The target is a bacterial DNA binding domain-containing protein of the excisionase family, or possibly one domain of it.

Target sequence: MTEEKSENLDLLSAEEAAVYLGFSVDYIYRLARANRIPHVTFGRRFIFRKTDLYNWVGTMVQGA

The site is mostly helical. Target residues Y20, L21, F23, Y27, L31, Y54, W56, V57, M60 and V61 offer an aromatic and aliphatic surface, while target R30, R36 and K50 add positive charge. The binder is a nanobody (VHH) of 122 residues.

Starting sequence: EVQLLESGGGEVQPGGSLRLSCAASGFTISNSIMSWYRQAPGKQREWVSVIFAADLKRYAESVKGRFTISRDNAKNTLYLQMSSLRAEDTAVYYCTSMRFPDDEDLDISTYWGQGTLVTVKP

The two are predicted to dock like this:
């Protein structure tokens, strides 16, 4: 019997995104409000896709 | 004050190995995005590798499988283990950190070391 793995939802809170990137939570919020970090707005909350953040950092380091 | 000091460069034969070190002070590397760059004579600086705060690692295609980025949080030191070195790897290697300062500025700060020279003899 084979169990299909649930797709991992790579959705992060601001606190989780802060840990992932090594930024402060406040900075994550400020970047999101300024539309300078990939995010999704859901009501009053910011949600961050882990793959988007990974690619965002990759763009910054490779474009240097 | 943030400081990054690279060491471990030198001359090596093709196929040889070196380990570069980057001693960091003024911040904790475990909470930073750390990278290595290199610049060969007469060429533009190029990205080599990055390590995320969550220990995810990425490599430039030209070094994938030959170079390994790592860190020792207890020593606050970033490493680049280089193996199977080739003449085209000859360059000054720079350690960098992307940091968010506490001043609430939106600008991500990038700090650079002074570099360490790696020469792979032809």
């Amino acid at each position: 019997m084979t169990e299909e793995k649930s797709e991992n939802l790579d959705l992060l809170s601001a606190e989780e995104a802060a840990v992932y990137l090594g930024f402060s939570v406040d900075y994550i919020y400020r970047l999101a409000r300024a539309n300078r970090i990939p995010h999704v707005t859901f009501g009053r909350r910011f949600i961050f896709r882990k793959t988007d953040l990974y690619n965002w950092v990759g763009t910054m380091v490779q474009g240097a | 004050e943030v400081q990054l000091l690279e060491s471990g460069g030198g001359e090596v034969q093709p196929g040889g190995s070196l380990r570069l070190s980057c001693a960091a002070s003024g911040f904790t590397i475990s909470n930073s995005i750390m990278s290595w760059y290199r610049q060969a004579p007469g060429k533009q600086r190029e990205w080599v590798s990055v390590i995320f705060a969550a220990d995810l690692k990425r490599y430039a295609e030209s070094v994938k499988g030959r170079f390994t980025i790592s860190r020792d949080n207890a020593k606050n030191t970033l490493y680049l283990q280089m193996s199977s070195l080739r003449a085209e790897d000859t360059a000054v290697y720079y350690c960098t950190s992307m940091r968010f300062p506490d001043d609430e500025d939106l600008d991500i700060s990038t700090y650079w070391g002074q570099g360490t020279l790696v020469t792979v003899k032809p």

Numbering is sequential along each chain and follows no antibody scheme. Residues belong to the binder unless marked as the target's. At the start, CDR2 lies against target Y20 and Y54, framework residues meet the region around target V61, and CDR3 reaches target Y27, R36 and M60. All structures and effects described here come from computational prediction, not from measurement. Each step makes one or more replacements in the parent, the best design so far.

Step 1 makes F100Y+D102E, and predicted affinity increases. F100 rests against target Y27. The tyrosine keeps that contact, adds target F23 and S24, and hydrogen-bonds to the backbone of the latter. E102 only grazes target R30, which neighbouring P101 now hydrogen-bonds through its backbone. The added hydroxyl is a plausible cause, although the replacements are not separated. This variant becomes the parent.

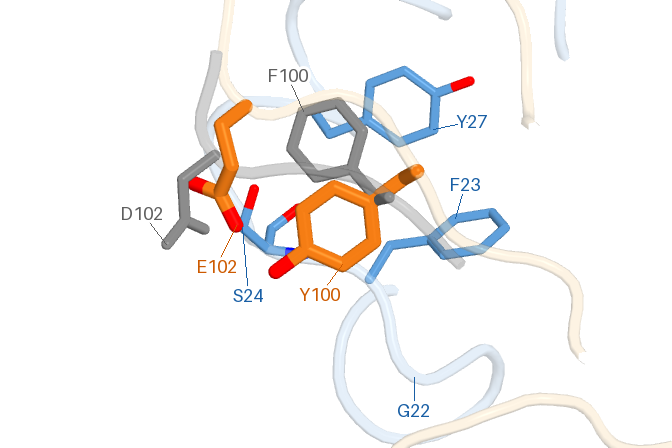
F100Y+D102E near target G22, F23, S24 and Y27, with old side chains in gray, new ones in orange and target residues in blue. The close-ups each come from a single predicted structure, whose polar contacts are dashed; the text follows the consensus of the predictions, so the two can differ.

Step 2, A54P+P101Y, underperforms in silico. In the parent, A54 touches target Y20, and P101 engages target Y27 and R30. The variant cannot be placed reliably, so its contacts are unknown. Adding a proline to one loop and removing one from another may reshape both.

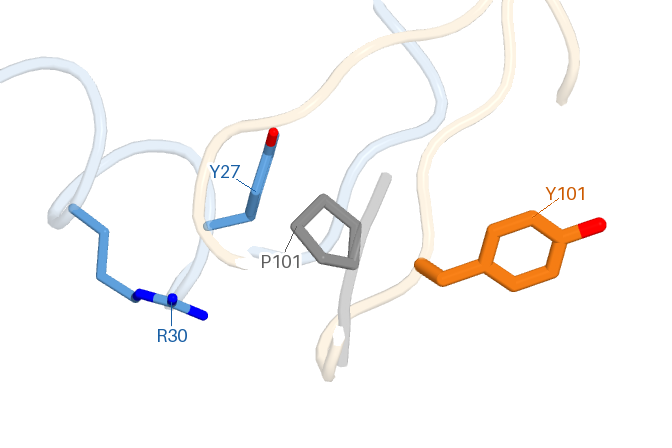
P101Y beside target Y27 and R30.

In step 3, S32T+L56E+R58D is predicted to be beneficial. Position 56 trades nonpolar contact with target Y20 and Y54 for a salt bridge to target K50. D58, like the arginine before it, touches and hydrogen-bonds to target Y54, while position 32 stays out of the interface. A more acidic CDR2 probably suits the nearby lysine. All three replacements are carried forward.

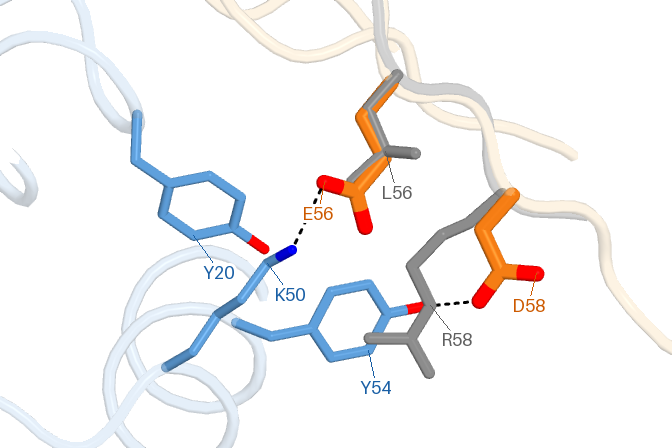
L56E+R58D with target Y20, K50 and Y54, the old binder laid onto the new pose.

Step 4 tries M98L, and predicted binding is essentially unchanged. The methionine spans target F23, V57, M60 and V61, whereas leucine reaches only M60. The contacts do not explain why this loss costs so little. The parent keeps M98.

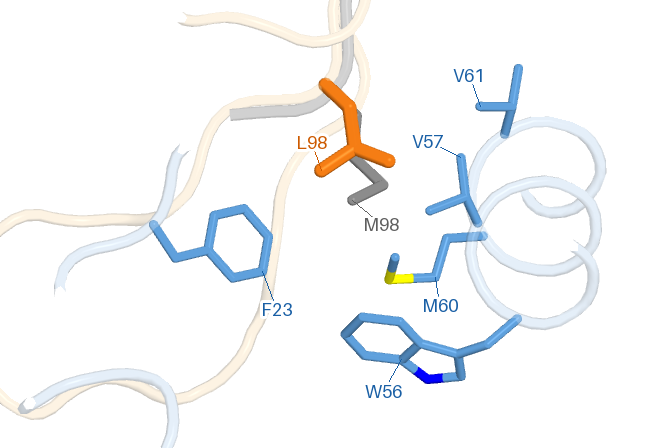
M98L among target F23, W56, V57, M60 and V61.

With I108P in step 5, predicted affinity rises. Proline retains the isoleucine's contacts with target F23, W56 and M60 but gives up target Y27 and L31, while M98 gains target W56. Since position 108 now touches less, the benefit may come from the proline ring holding CDR3 in a suitable shape. P108 joins the parent.

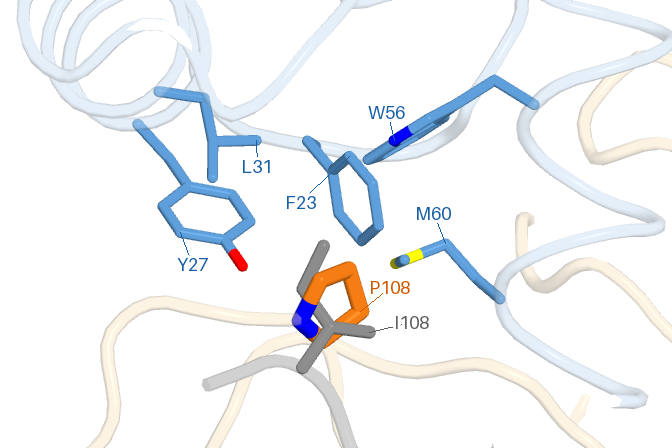
I108P with target F23, Y27, L31, W56 and M60.

Step 6 combines E56T+P108L, and predicted affinity falls sharply. The replacements remove both the charge that pairs with target K50 and the proline set against target F23, W56 and M60. No dependable complex emerges, and this step alone cannot apportion the loss.

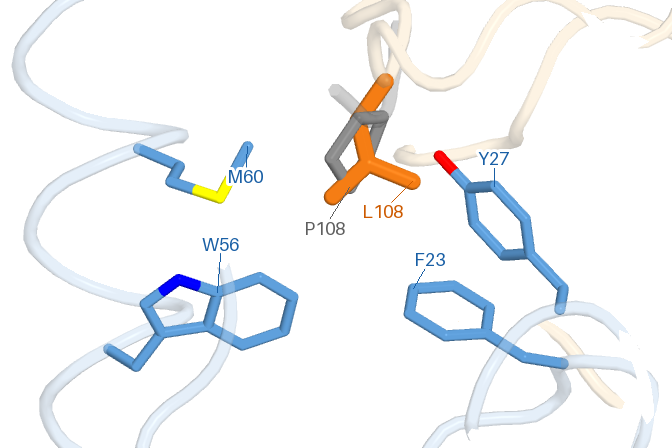
P108L near target F23, Y27, W56 and M60.

Step 7, N31H+A53M, is predicted to be strongly deleterious. In the parent, N31 skims target G22, and A53 lies lightly along target V19 to G22. The variant's placement is uncertain, but larger side chains may not fit so near this stretch.

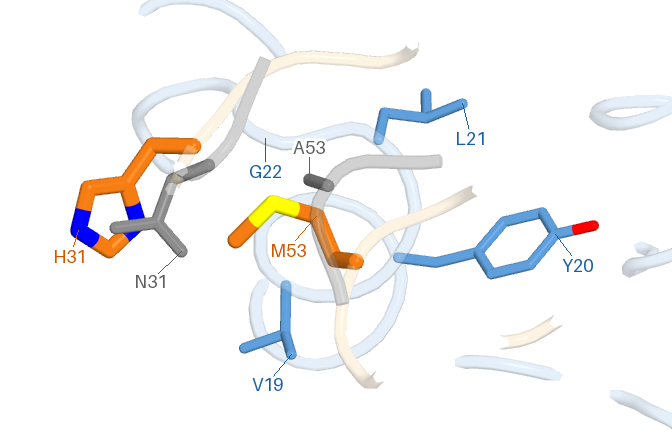
N31H+A53M alongside target V19, Y20, L21 and G22.

In step 8, E56D+Y100V+P108M reduces predicted binding. D56 still pairs with target K50, V100 still touches target F23 and Y27, and M108 exchanges target M60 for Y27. Nearby CDR3 contacts rearrange, with L106 losing its backbone hydrogen bond to target Y27. Losing the aromatic ring or the proline may unsettle the loop, though no replacement is isolated.

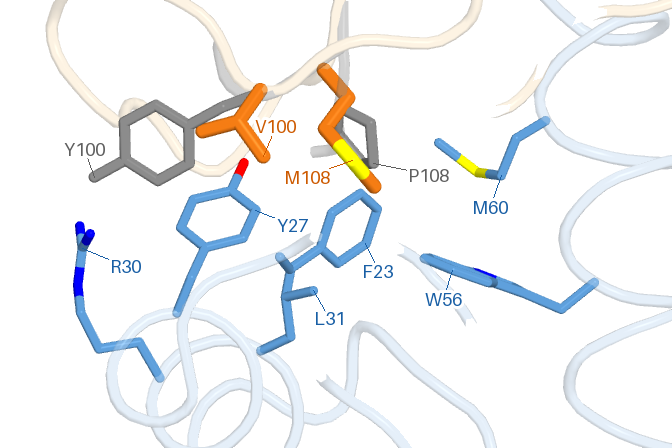
Y100V+P108M with target F23, Y27, R30, L31, W56 and M60.

Step 9 makes M98L+P108L, and predicted affinity decreases. L98 lacks the methionine's contacts with target F23 and W56, while L108 keeps the proline's partners and adds target Y27. Because M98L is neutral on an earlier parent, loss of the proline is the likelier cause. Touching more of the target need not help.

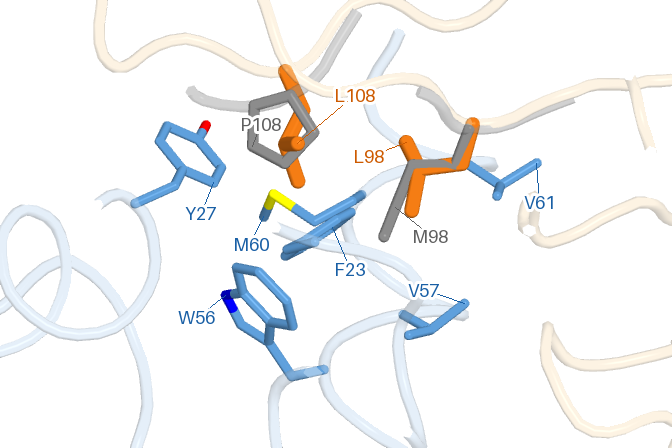
M98L+P108L against target F23, Y27, W56, V57, M60 and V61.

Step 10, E56Y+D58F, underperforms by a wide margin in silico. The parent's acidic side chains form a salt bridge with target K50 and a hydrogen bond with target Y54. With aromatics in their place, no reliable binding arrangement is predicted, suggesting that bulk cannot substitute for these polar interactions.

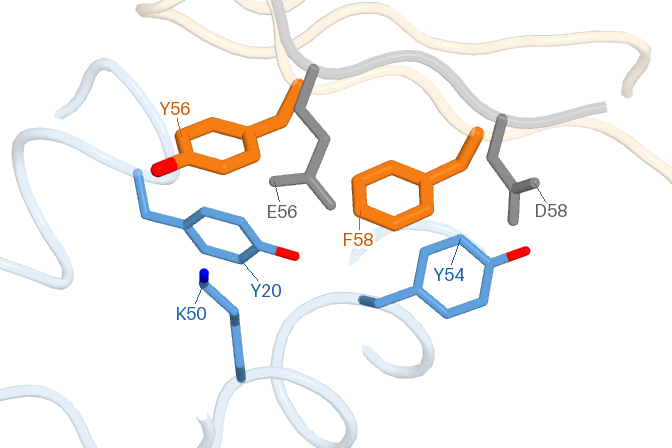
E56Y+D58F near target Y20, K50 and Y54.

E104T, in step 11, is predicted to be neutral. Neither side chain makes lasting contact with the target, which fits the result, although P108 loses its contact with target M60. The parent stays as it is.

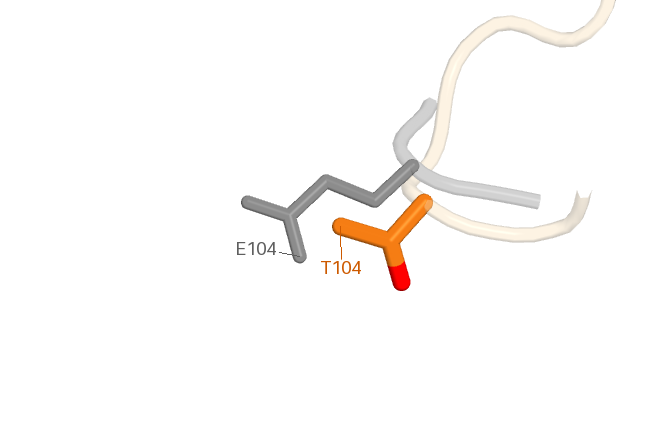
E104T, with no target residue close enough to be drawn.

Step 12 introduces A53Y+D58A, and predicted binding is greatly reduced. Y53 presses on target V19 and Y20, which the alanine only brushes. A58 loses the hydrogen bond to target Y54 and hardly reaches it, and framework contacts shift around target V61. Crowding at 53, the lost bond at 58, or both could be responsible.

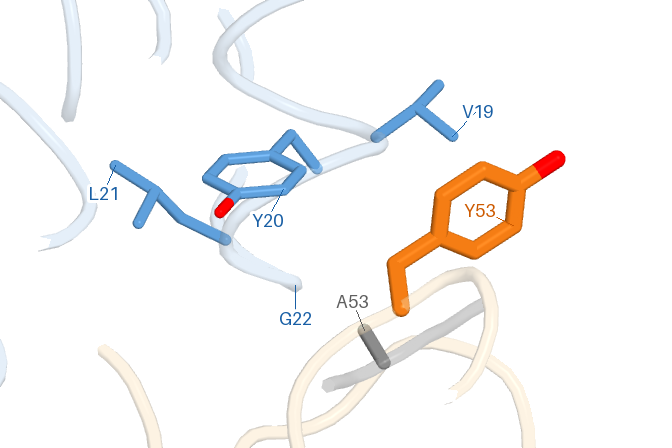
A53Y beside target V19, Y20, L21 and G22.

Step 13 makes E56T alone, and predicted affinity falls steeply. Threonine is shorter than glutamate and uncharged, so it cannot form the salt bridge to target K50, and the variant has no well-defined placement. This replacement could by itself account for step 6, and it points to the charge pair as an anchor.

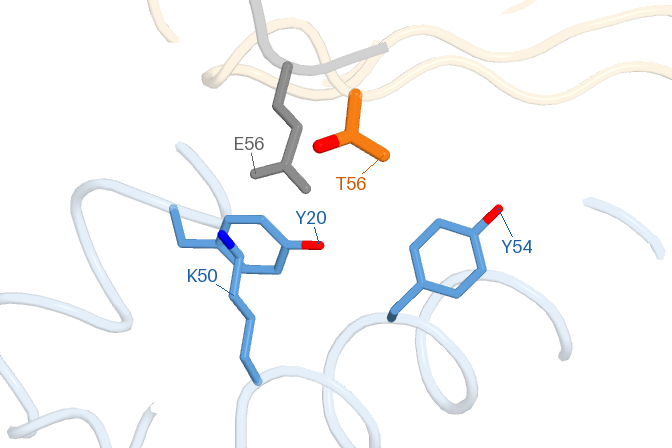
E56T with target Y20, K50 and Y54.

In step 14, I33V+E104T outperforms the parent in silico. The smaller V33 keeps target L21 and releases target V57, while T104 stays free of contacts. New hydrogen bonds join the backbones of A53 and target Y20, and link T110 to the backbone of target M60. D105 also gains a salt bridge to target R36. As E104T alone is neutral, I33V probably drives the gain, perhaps by letting the binder settle closer. Both replacements enter the parent.

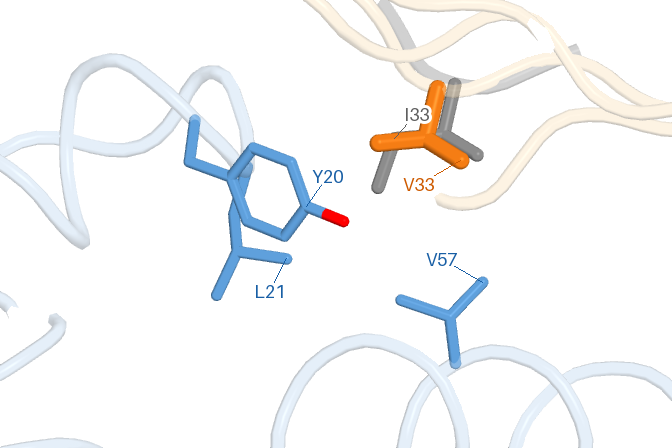
I33V near target Y20, L21 and V57.

Step 15, V33R+M98Y, brings a large decrease in predicted affinity. The parent's side chains meet nonpolar partners, target L21 for V33 and target F23, V57 and M60 for M98. The variant yields no trustworthy complex, plausibly because a charge and a bulky ring fit this patch poorly.

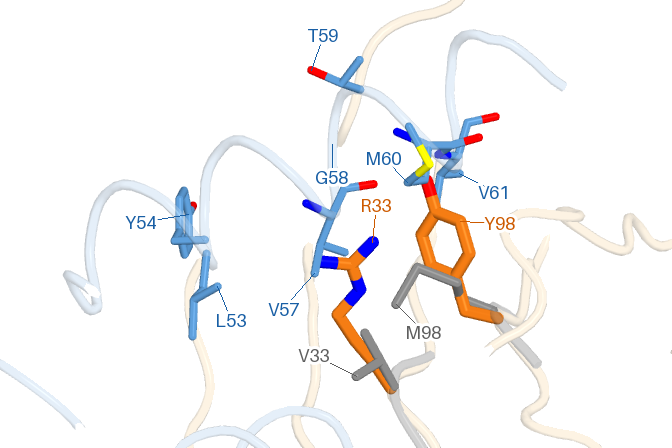
V33R+M98Y with target L53 through V61, the variant laid onto the earlier design's pose.

Step 16 tests N31T, and predicted binding is reduced. Asparagine and threonine both just brush target G22, so the contacts leave this result unexplained. N31 is retained.

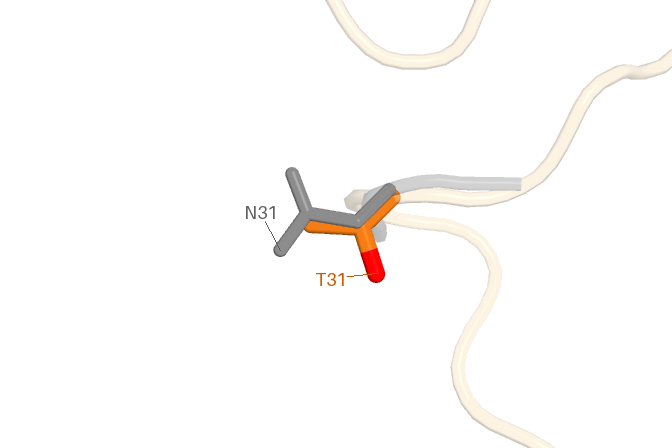
N31T, with no target residue near enough to appear.

In step 17, N31T+M98L+S109Y is predicted to be highly deleterious. T31 still skims target G22, L98 loses target M60, and position 109 has no stable contact before or after. The backbone bond between A53 and target Y20 also disappears. The drop exceeds that of N31T alone, suggesting that one or both of the other replacements add to it.

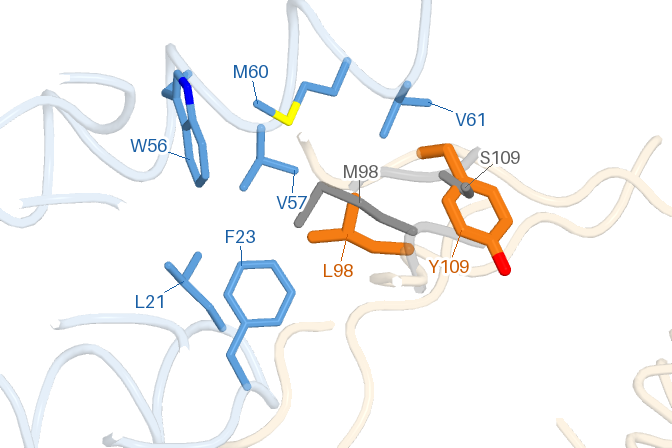
M98L+S109Y with target L21, F23, W56, V57, M60 and V61.

With T110P in step 18, predicted affinity falls markedly. T110 hydrogen-bonds to the backbone of target M60 and lies against target V61 and A64. The variant cannot be positioned with confidence. Proline has neither a hydroxyl nor a backbone NH to donate, and it may also distort the end of CDR3.

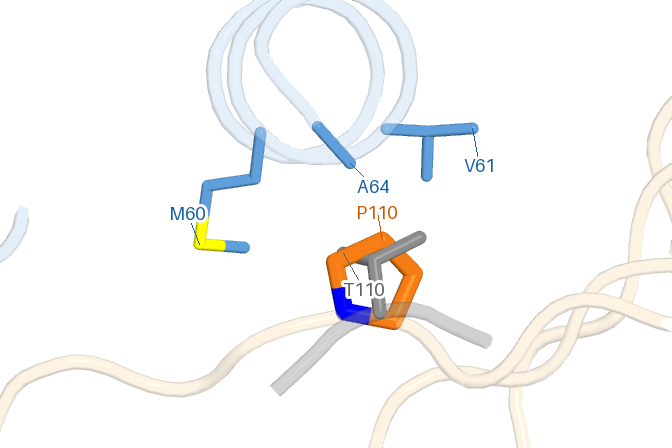
T110P beside target M60, V61 and A64.

Step 19, D107P, underperforms the parent in silico. D107 forms a salt bridge with target R36 and touches target M60, whereas proline merely rests against the arginine. D105 gains contacts with target R30, A34 and R36, but these apparently do not make up for the lost charge pair.

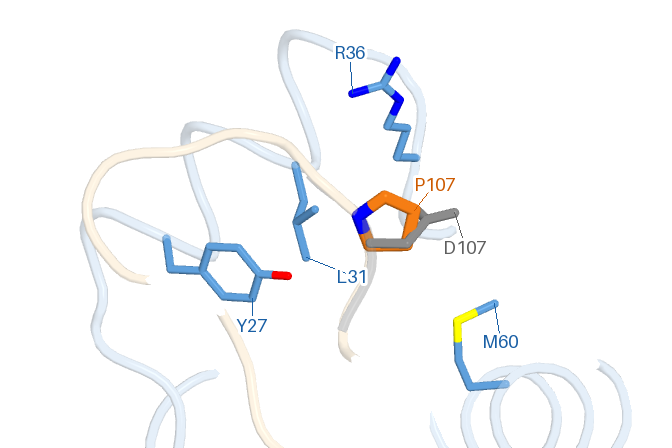
D107P near target Y27, L31, R36 and M60.

The best design is the parent from step 14, which carries S32T+I33V+L56E+R58D+F100Y+D102E+E104T+I108P. It far outperforms the starting design in silico, and its interface is predicted with moderate confidence.

Final sequence: EVQLLESGGGEVQPGGSLRLSCAASGFTISNTVMSWYRQAPGKQREWVSVIFAADEKDYAESVKGRFTISRDNAKNTLYLQMSSLRAEDTAVYYCTSMRYPEDTDLDPSTYWGQGTLVTVKP

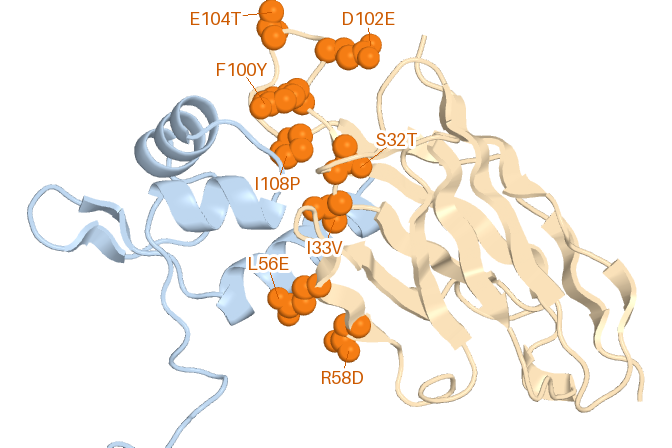
The whole final complex, with the target in pale blue, the binder in pale orange and side chains that differ from the start as orange spheres.

Against this target, the predictions favor a nonpolar centre flanked by acidic side chains. The clearest requirement is an acid at position 56, facing target K50. D107, joined by D105, pairs with target R36, and D58 hydrogen-bonds to target Y54. Across the nonpolar surface, the predictions favor a compact valine at 33, tyrosine at 100 against target F23 and Y27, and proline at 108 against target F23, W56 and M60. F52, M98, L106 and framework Y37, W47 and W112 supply further packing. Backbone atoms of the target matter too, with a small A53 bonded to target Y20 and T110 to target M60.

The predictions disfavor removing the charge at 56, threonine at 31, and proline at 107 or 110, even though proline helps at 108. They also disfavor bulky side chains at 53, arginine at 33 with tyrosine at 98, and nonpolar side chains at 58, although that evidence comes only from combined replacements.